# Designing a nanobody against a mycobacterial DUF402 protein

The target, a DUF402 domain-containing protein (or one domain of it) from an unclassified Mycobacterium: MEPWGLYMARPTPGRAQFHYLESWLLPSLNLRASVFHFNPGFEREQDFYLDIGSYTPGPHRWTAEDHYLDLVVRSGIGAELCDVDELLTAVRHNLITPEVGERAVQTAVSTVDGLARHGYDLHRWLAGNGMVLTWQT

The starting nanobody, numbered sequentially rather than by an antibody scheme: QVQLVESGGGLVQPRGSLRLSCAASGFTFRILVMSWYRQAPGKEREMVSTIMLAYNTTNYSDSVKGRFTISRDNAKNTVYLHMNSLKPEDTAVYYCNAFTYEGDPWGQGTQVTVSS

The predicted pose of the binder on its target:
Amino acid sequence: MEPWGLYMARPTPGRAQFHYLESWLLPSLNLRASVFHFNPGFEREQDFYLDIGSYTPGPHRWTAEDHYLDLVVRSGIGAELCDVDELLTAVRHNLITPEVGERAVQTAVSTVDGLARHGYDLHRWLAGNGMVLTWQT
Amino acid sequence: QVQLVESGGGLVQPRGSLRLSCAASGFTFRILVMSWYRQAPGKEREMVSTIMLAYNTTNYSDSVKGRFTISRDNAKNTVYLHMNSLKPEDTAVYYCNAFTYEGDPWGQGTQVTVSS
Repeated sequence: MEPWGLYMARPTPGRAQFHYLESWLLPSLNLRASVFHFNPGFEREQDFYLDIGSYTPGPHRWTAEDHYLDLVVRSGIGAELCDVDELLTAVRHNLITPEVGERAVQTAVSTVDGLARHGYDLHRWLAGNGMVLTWQT
Repeated sequence: QVQLVESGGGLVQPRGSLRLSCAASGFTFRILVMSWYRQAPGKEREMVSTIMLAYNTTNYSDSVKGRFTISRDNAKNTVYLHMNSLKPEDTAVYYCNAFTYEGDPWGQGTQVTVSS
């Protein structure tokens, strides 16, 4: 665990598409960055999966709240914003407040801007903020 | 608490169709993958169909490919299994499974019986 984030990983035996999932919780950015370790034949053009949410450090556990938006990052190529319809549905059904929904959109925009300024290189962008992500290889 | 509730099972004649539903509730995190499994009497539980929700990409076991379709309803946090051209071999309890960052909850199952 780092002062700026929490590393998490879990094996996923028996899943068709992937066998291992790694994540970094990044509270100051309202992001969870994940790497899916896809099984042969299920590889995707995706280097990182970013969830937008609220992540609160705690002494024994972290708490998390999903804000529905996500980004699929292809290093050096781009980032695709996903699930805007799910966010709008969640606000309509009072699963999150309109204010939380607005912040989720602002986070998505800030994240894409940060990635774009660094050639869609997630590690370069985050290292510029003092966050050096490491992954099991 | 994460809850998955299956519905839509029943008795059907060969070559018939059914639609199973799985409604998810109680999530504080996004569901990453939704899956249908089945277990016939005396057999191990097997994967039938799965969907990665971020991409809407689907996968099917060879035994159901071309006959079954998995789909989702964004408005209701619900996935469906559309089963066509049903065979007696499809008789089983069908289970919904979700993959989340926090765990892999299962539903209680719904019985599908294809009469011979």

All structures and effects on binding described here come from computation, not from experiment.

## Round 1: Arg30Tyr and Tyr101Val

What happens when two polar contact points change together? In CDR1, the binder's Arg30 forms salt bridges with the target's Asp66, Asp70 and Asp83. In CDR3, Tyr101 hydrogen-bonds to the target's Ser34 and Asp51.

The variant is expected to be a much weaker binder than the start, and no reliable pose emerges. Lost charge pairing and lost hydrogen bonds are both plausible causes, but this round cannot separate them.

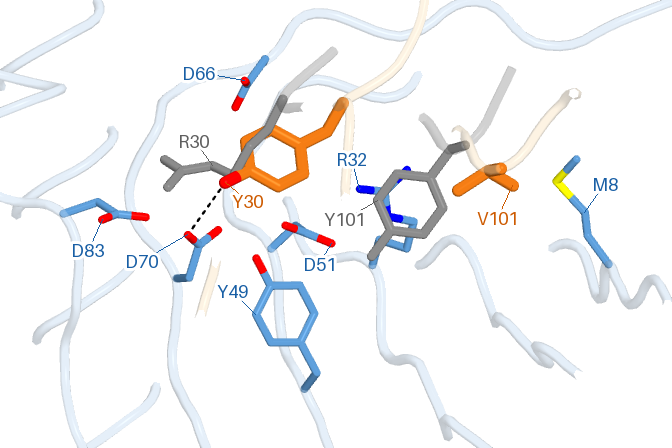
Arg30Tyr and Tyr101Val near the target's Asp51, Asp66, Asp70 and Asp83, with old side chains gray, new ones orange and target residues blue. These views use one predicted model apiece and draw its polar contacts as dashes; the text goes by what most predictions agree on, which may be fewer bonds.

## Round 2: Val33Leu

Does a longer side chain matter where CDR1's Val33 rests against the target's Phe18?

Predicted binding is about the same, so valine stays. Leucine reaches the target's Gln17 as well, but the binder's Met52 loses touch with Gln17, Phe18 and Phe36, which may cancel the gain.

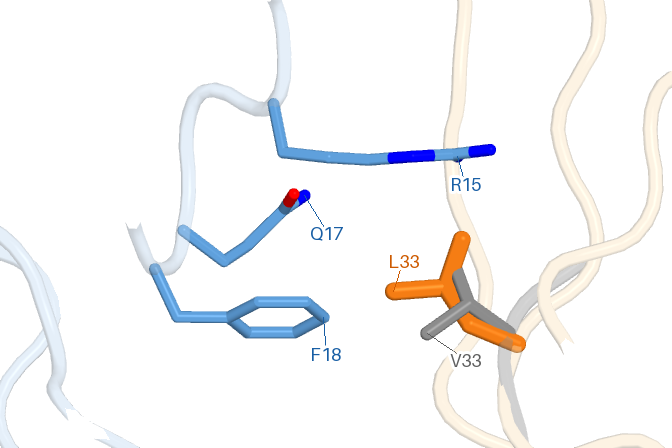
Val33Leu beside the target's Arg15, Gln17 and Phe18.

## Round 3: Tyr101Arg

Can arginine replace Tyr101, which lies against the target's Leu21, Arg32 and Asp51?

A much weaker binder is expected, with no dependable pose. Although Asp51 offers a negative partner, the target's Arg10 and Arg32 are close by and may repel another positive charge.

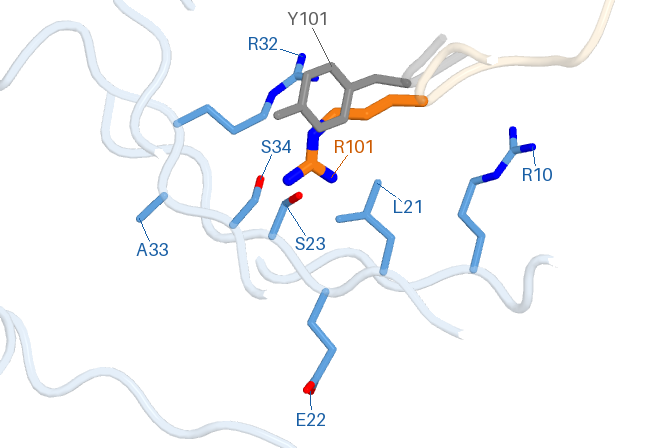
Tyr101Arg, overlaid on the earlier pose, near the target's Arg10, Leu21 and Arg32.

## Round 4: Tyr55Pro

What does proline do in place of CDR2's Tyr55, which contacts the target's Arg44 and Val72 and hydrogen-bonds to Gln46?

This design is expected to be a stronger binder and becomes the running best. Proline only grazes Arg44, while the binder's Met52 now meets Arg44 and its Thr50 meets the target's Gln17. The benefit is probably indirect, from a stiffer loop or less bulk.

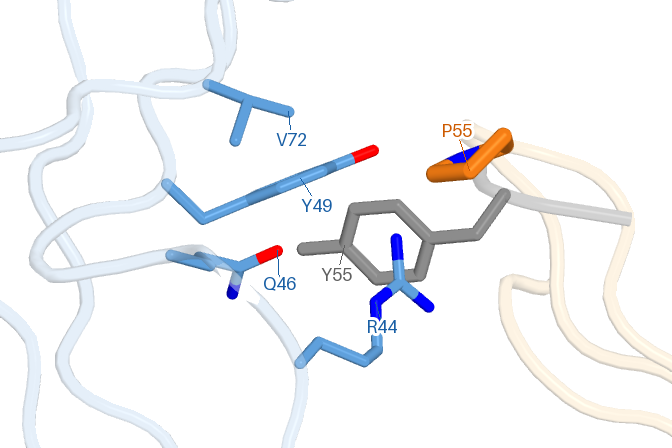
Tyr55Pro near the target's Arg44, Gln46 and Val72.

## Round 5: Phe29Arg and Asp104Thr

How does the design respond to adding a positive charge and removing a negative one? The binder's Phe29 lies against the target's Asp51, Tyr55 and Ala64 to Asp66, while CDR3's Asp104 pairs with the target's Arg10 and Arg15.

The pair is expected to make a far weaker binder than the running best, and it cannot be placed with confidence. Losing the aromatic ring, the salt bridges or both could be responsible.

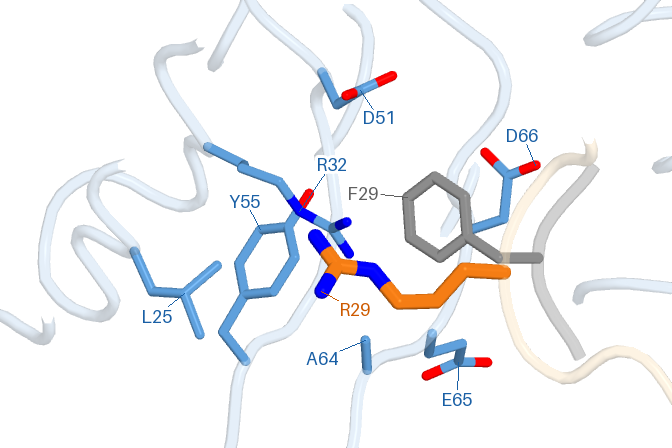
Phe29Arg, overlaid on the earlier pose, near the target's Asp51, Tyr55 and Ala64.

## Round 6: Thr50Gln and Asn59Ile

What follows from changing CDR2's Thr50, which hydrogen-bonds to the target's Gln17, together with Asn59, which touches the target's Phe42?

The result is expected to be a weaker binder. Ile59 contacts both Gln17 and Phe42, but Gln50 makes only glancing contact and loses the hydrogen bond. The binder's Ala54 also loses its backbone bond to the target's Arg44. The loop may fit less well, though neither mutation can be singled out.

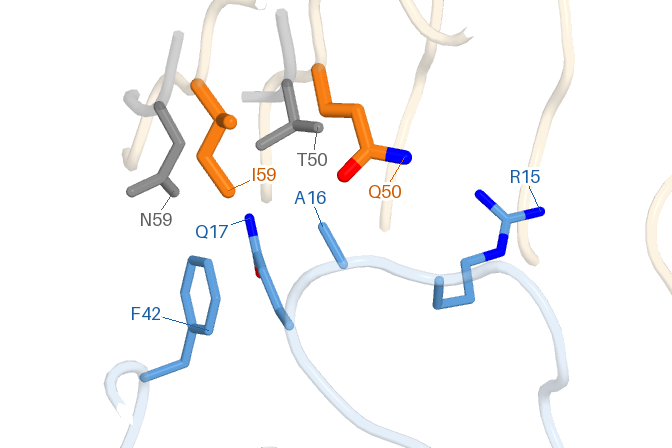
Thr50Gln and Asn59Ile beside the target's Gln17 and Phe42.

## Round 7: Arg30Leu

Can a hydrophobic residue stand in for Arg30, which in the running best pairs with the target's Asp66, Asp70, Asp83 and Glu86?

This single mutation is expected to give a much weaker binder, and no trustworthy pose is found. Leucine offers this acidic cluster neither charge nor side-chain hydrogen bonds. Removing the arginine, also part of round 1, thus appears costly in itself.

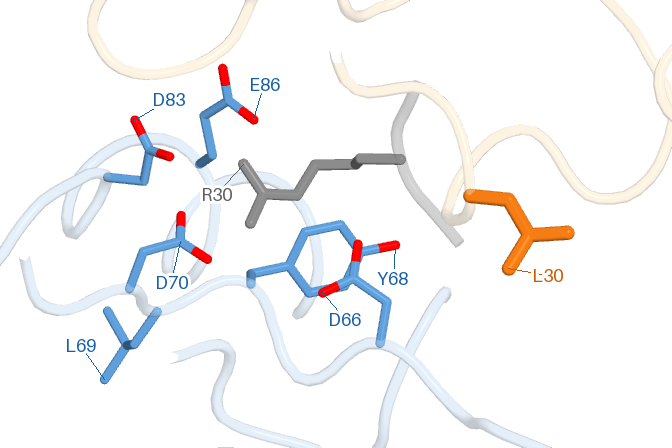
Arg30Leu, overlaid on the earlier pose, among the target's Asp66, Asp70, Asp83 and Glu86.

## Round 8: Tyr101Glu

How does an acid fare in place of Tyr101, which touches the target's Leu21 and Arg32 and hydrogen-bonds to Asp51?

The variant is expected to be an equally good binder, and tyrosine stays. Glutamate forms a salt bridge with Arg32 and touches the target's Met8, perhaps making up for the lost ring and hydrogen bond. The contrast with round 3 suggests that this site tolerates negative charge better than positive.

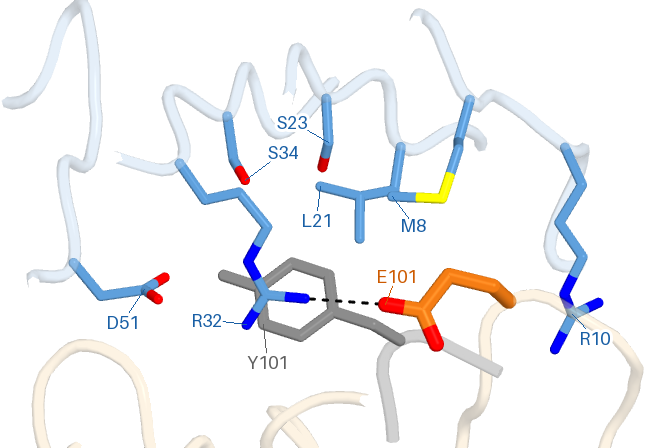
Tyr101Glu near the target's Met8, Arg32 and Asp51.

## Round 9: Thr100Asp

Does the side chain matter at CDR3's Thr100, whose only contact is a backbone hydrogen bond to the target's Arg10?

It seems to: a stronger binder is expected, and Asp100 joins Pro55 in the running best. Aspartate keeps the backbone bond and adds no contact of its own. Longer-range attraction to the target's arginines or a change in loop shape might explain the gain.

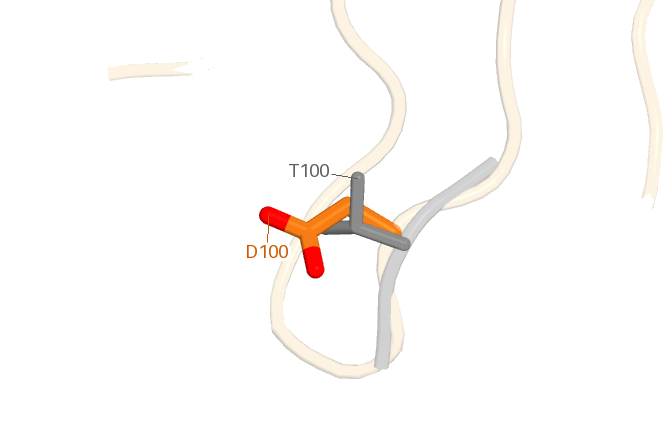
Thr100Asp, with no target residue close enough to be drawn.

## Round 10: Met52Phe and Asp104Ser

What if a ring replaces CDR2's Met52, which lies against the target's Phe38 and Arg44, while serine replaces Asp104, the partner of the target's Arg10 and Arg15?

The expectation is a far weaker binder, without a credible pose. As in round 5, the loss of Asp104's charge is a suspect, but the accompanying mutation prevents a firm conclusion.

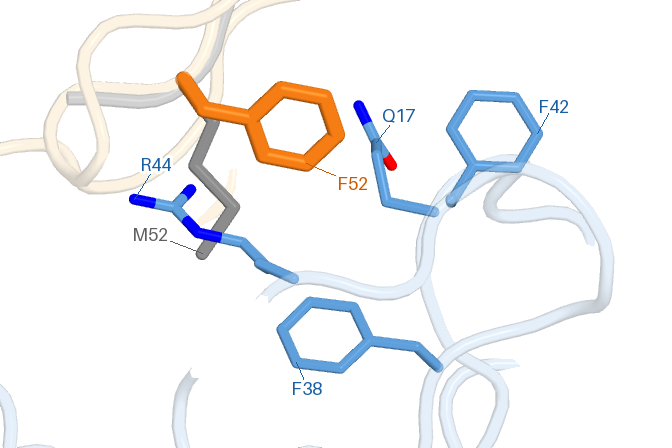
Met52Phe, overlaid on the earlier pose, near the target's Gln17, Phe38 and Arg44.

## Round 11: Phe99Tyr

What does an added hydroxyl do to CDR3's Phe99, which sits among the target's Arg15, Phe18, Leu21 and Phe36?

Small as it is, the change is expected to produce a much weaker binder. Tyrosine hydrogen-bonds to the target's Arg10 and touches Thr12, but loses Phe36. Accommodating the hydroxyl may pull the ring from its hydrophobic seat, at a cost the new bond does not repay.

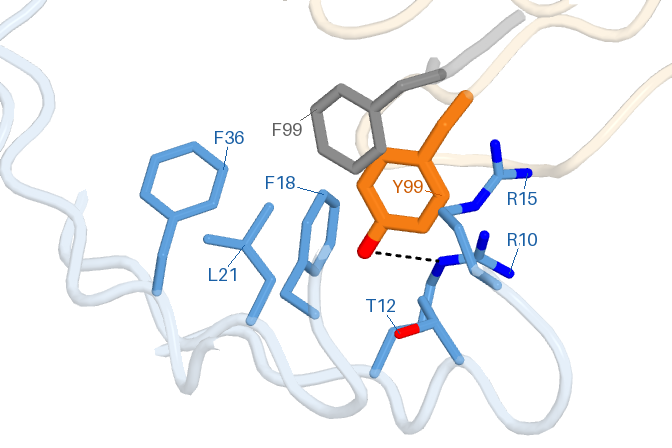
Phe99Tyr among the target's Arg10, Phe18, Leu21 and Phe36.

## Round 12: Tyr101Trp

How does a larger ring behave in place of Tyr101, now touching the target's Leu21, Arg32 and Phe36 and bonded to Asp51?

It is expected to be neither a stronger nor a weaker binder, and is not kept. The pose shifts, with tryptophan lying along the target's Met8 to Arg10 and Leu21 to Ser23. New surface contact apparently offsets the lost hydrogen bonds.

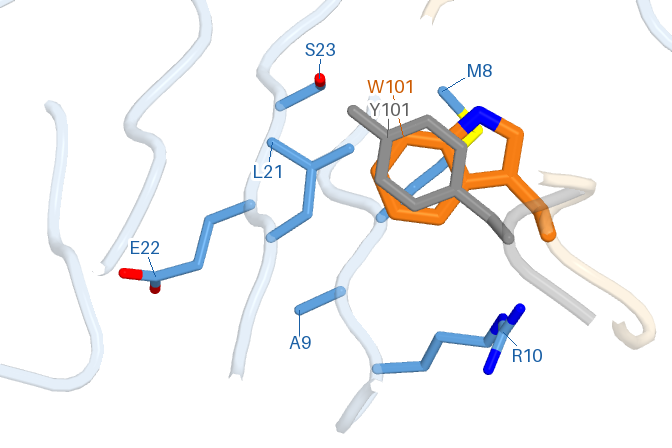
Tyr101Trp, with the old binder overlaid on the new pose, beside the target's Met8, Arg10, Leu21 and Ser23.

## Round 13: Asp100His

What happens when histidine replaces Asp100, which bonds to the target's Arg10 through its backbone?

This variant is expected to be a weaker binder than the running best. The backbone bond survives, so direct contacts at this position do not explain the drop. Since aspartate outperforms both threonine and histidine, its negative charge is a likely reason.

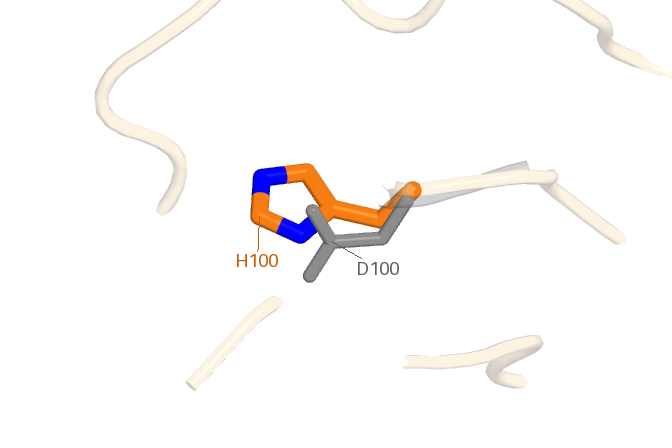
Asp100His, with no target residue near enough to be shown.

## Round 14: Leu53Phe

Does an aromatic ring make a difference at CDR2's Leu53, whose backbone hydrogen-bonds to the target's Arg44?

No real change in binding is predicted, so leucine remains. Phenylalanine keeps the same bond, and neither side chain touches the target, which probably accounts for the tolerance.

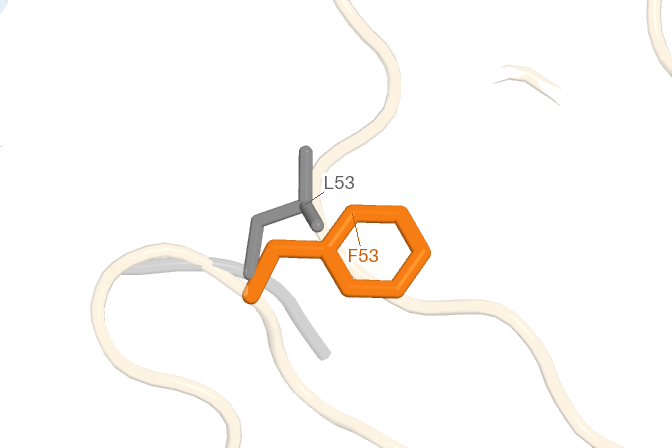
Leu53Phe, with no target residue within drawing range.

## Round 15: Val33Leu and Met52Phe

How do two previously tried mutations behave together? The binder's Val33 now touches the target's Gln17, and Met52 lies against the target's Phe38 and Arg44.

The combination is expected to be a stronger binder, and both mutations enter the running best. Leu33 and Phe52 each contact Gln17, Phe52 retains Arg44, and the binder's Thr57 gains a hydrogen bond to Arg44. The larger residues may fill the space around Gln17 better. Leu33 alone was neutral in an earlier design and Phe52 is never isolated, so the credit belongs to the pair. The result also points toward Asp104Ser as the trouble in round 10.

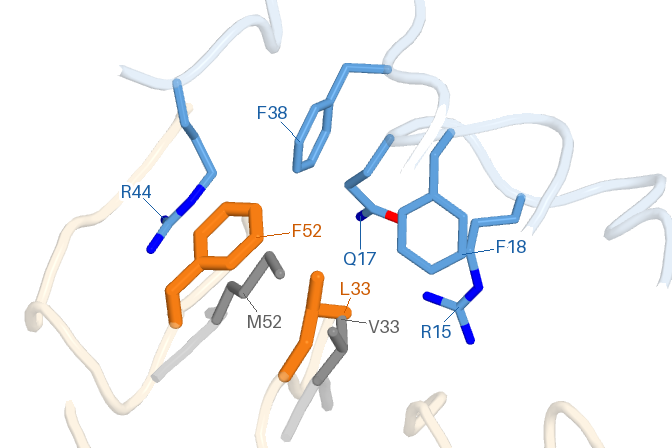
Val33Leu and Met52Phe near the target's Gln17, Phe38 and Arg44.

## Round 16: Asn97Tyr

What does tyrosine do in place of CDR3's Asn97, which hydrogen-bonds to the target's Arg15?

A much weaker binder is expected. Tyrosine leans against Arg15, but the hydrogen bond disappears, as does the backbone bond from the binder's Ala98 to the same arginine. The bulky ring probably disrupts a close polar fit.

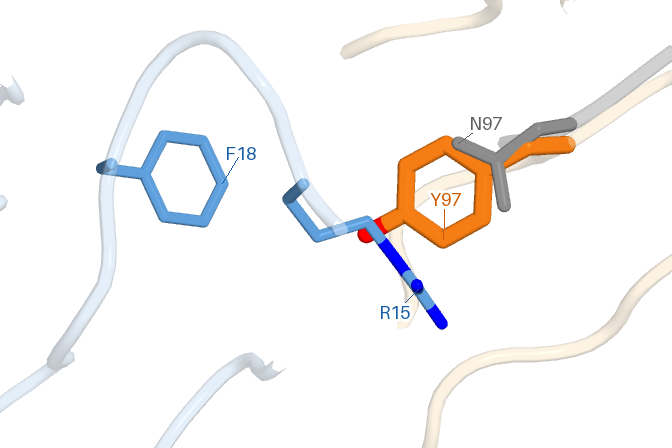
Asn97Tyr beside the target's Arg15 and Phe18.

## Round 17: Phe29Trp

What comes of enlarging Phe29, which rests against the target's Arg32, Tyr55 and Ala64 to Asp66?

The two versions are expected to be comparable binders, and phenylalanine stays. Tryptophan preserves those contacts and adds the target's Asp51, suggesting that there is room for a larger ring but little reward.

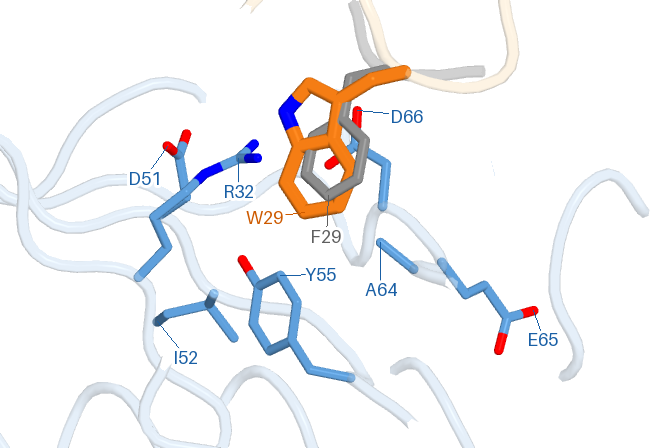
Phe29Trp among the target's Arg32, Asp51, Tyr55 and Ala64.

## Round 18: Asp104Phe

Can an aromatic residue take over from Asp104, with its salt bridges to the target's Arg10 and Arg15?

The variant is expected to be a weaker binder and is set aside. It adopts a different pose, with Phe104 against the target's Leu88, Val91 and Arg92. Together with rounds 5 and 10, this suggests that the aspartate helps hold the original orientation.

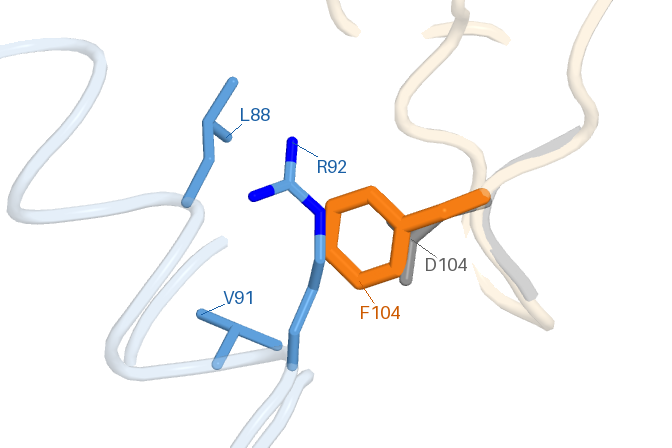
Asp104Phe, with the old binder overlaid on the new pose, near the target's Leu88, Val91 and Arg92.

## The resulting design

The overall best comes from round 15 and carries Val33Leu, Met52Phe, Tyr55Pro and Thr100Asp. It is expected to be a much stronger binder than the start, although its modelled interface is only moderately certain.

Its sequence: QVQLVESGGGLVQPRGSLRLSCAASGFTFRILLMSWYRQAPGKEREMVSTIFLAPNTTNYSDSVKGRFTISRDNAKNTVYLHMNSLKPEDTAVYYCNAFDYEGDPWGQGTQVTVSS

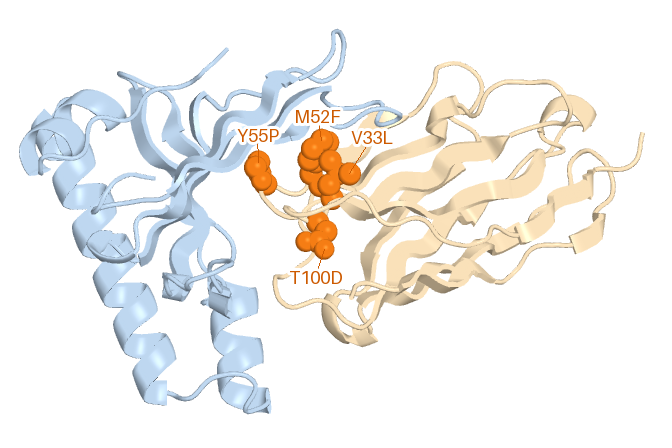
The final complex, with the target pale blue, the binder pale orange and side chains that differ from the start as orange spheres.

## What this target wants from a binder

The predictions favor matching charge in two regions. The binder's Arg30 serves the target's acidic Asp66, Asp70 and Asp83. On the basic side, the binder's Asp104 pairs with the target's Arg10 and Arg15, the small, polar Asn97 hydrogen-bonds to Arg15, and aspartate is preferred at binder position 100.

They also favor phenylalanine at binder position 99, against the target's Phe18, Leu21 and Phe36. Leu33 and Phe52 together suit the surface around the target's Gln17, and proline is preferred to tyrosine at binder position 55. There is more freedom elsewhere in the binder: position 29 accepts phenylalanine or tryptophan, 53 leucine or phenylalanine, and 101 tyrosine, tryptophan or glutamate.

The predictions argue against removing the charge of Arg30 or Asp104, placing arginine at 101, or putting tyrosine at 97 or 99, where new contacts come at the expense of existing ones.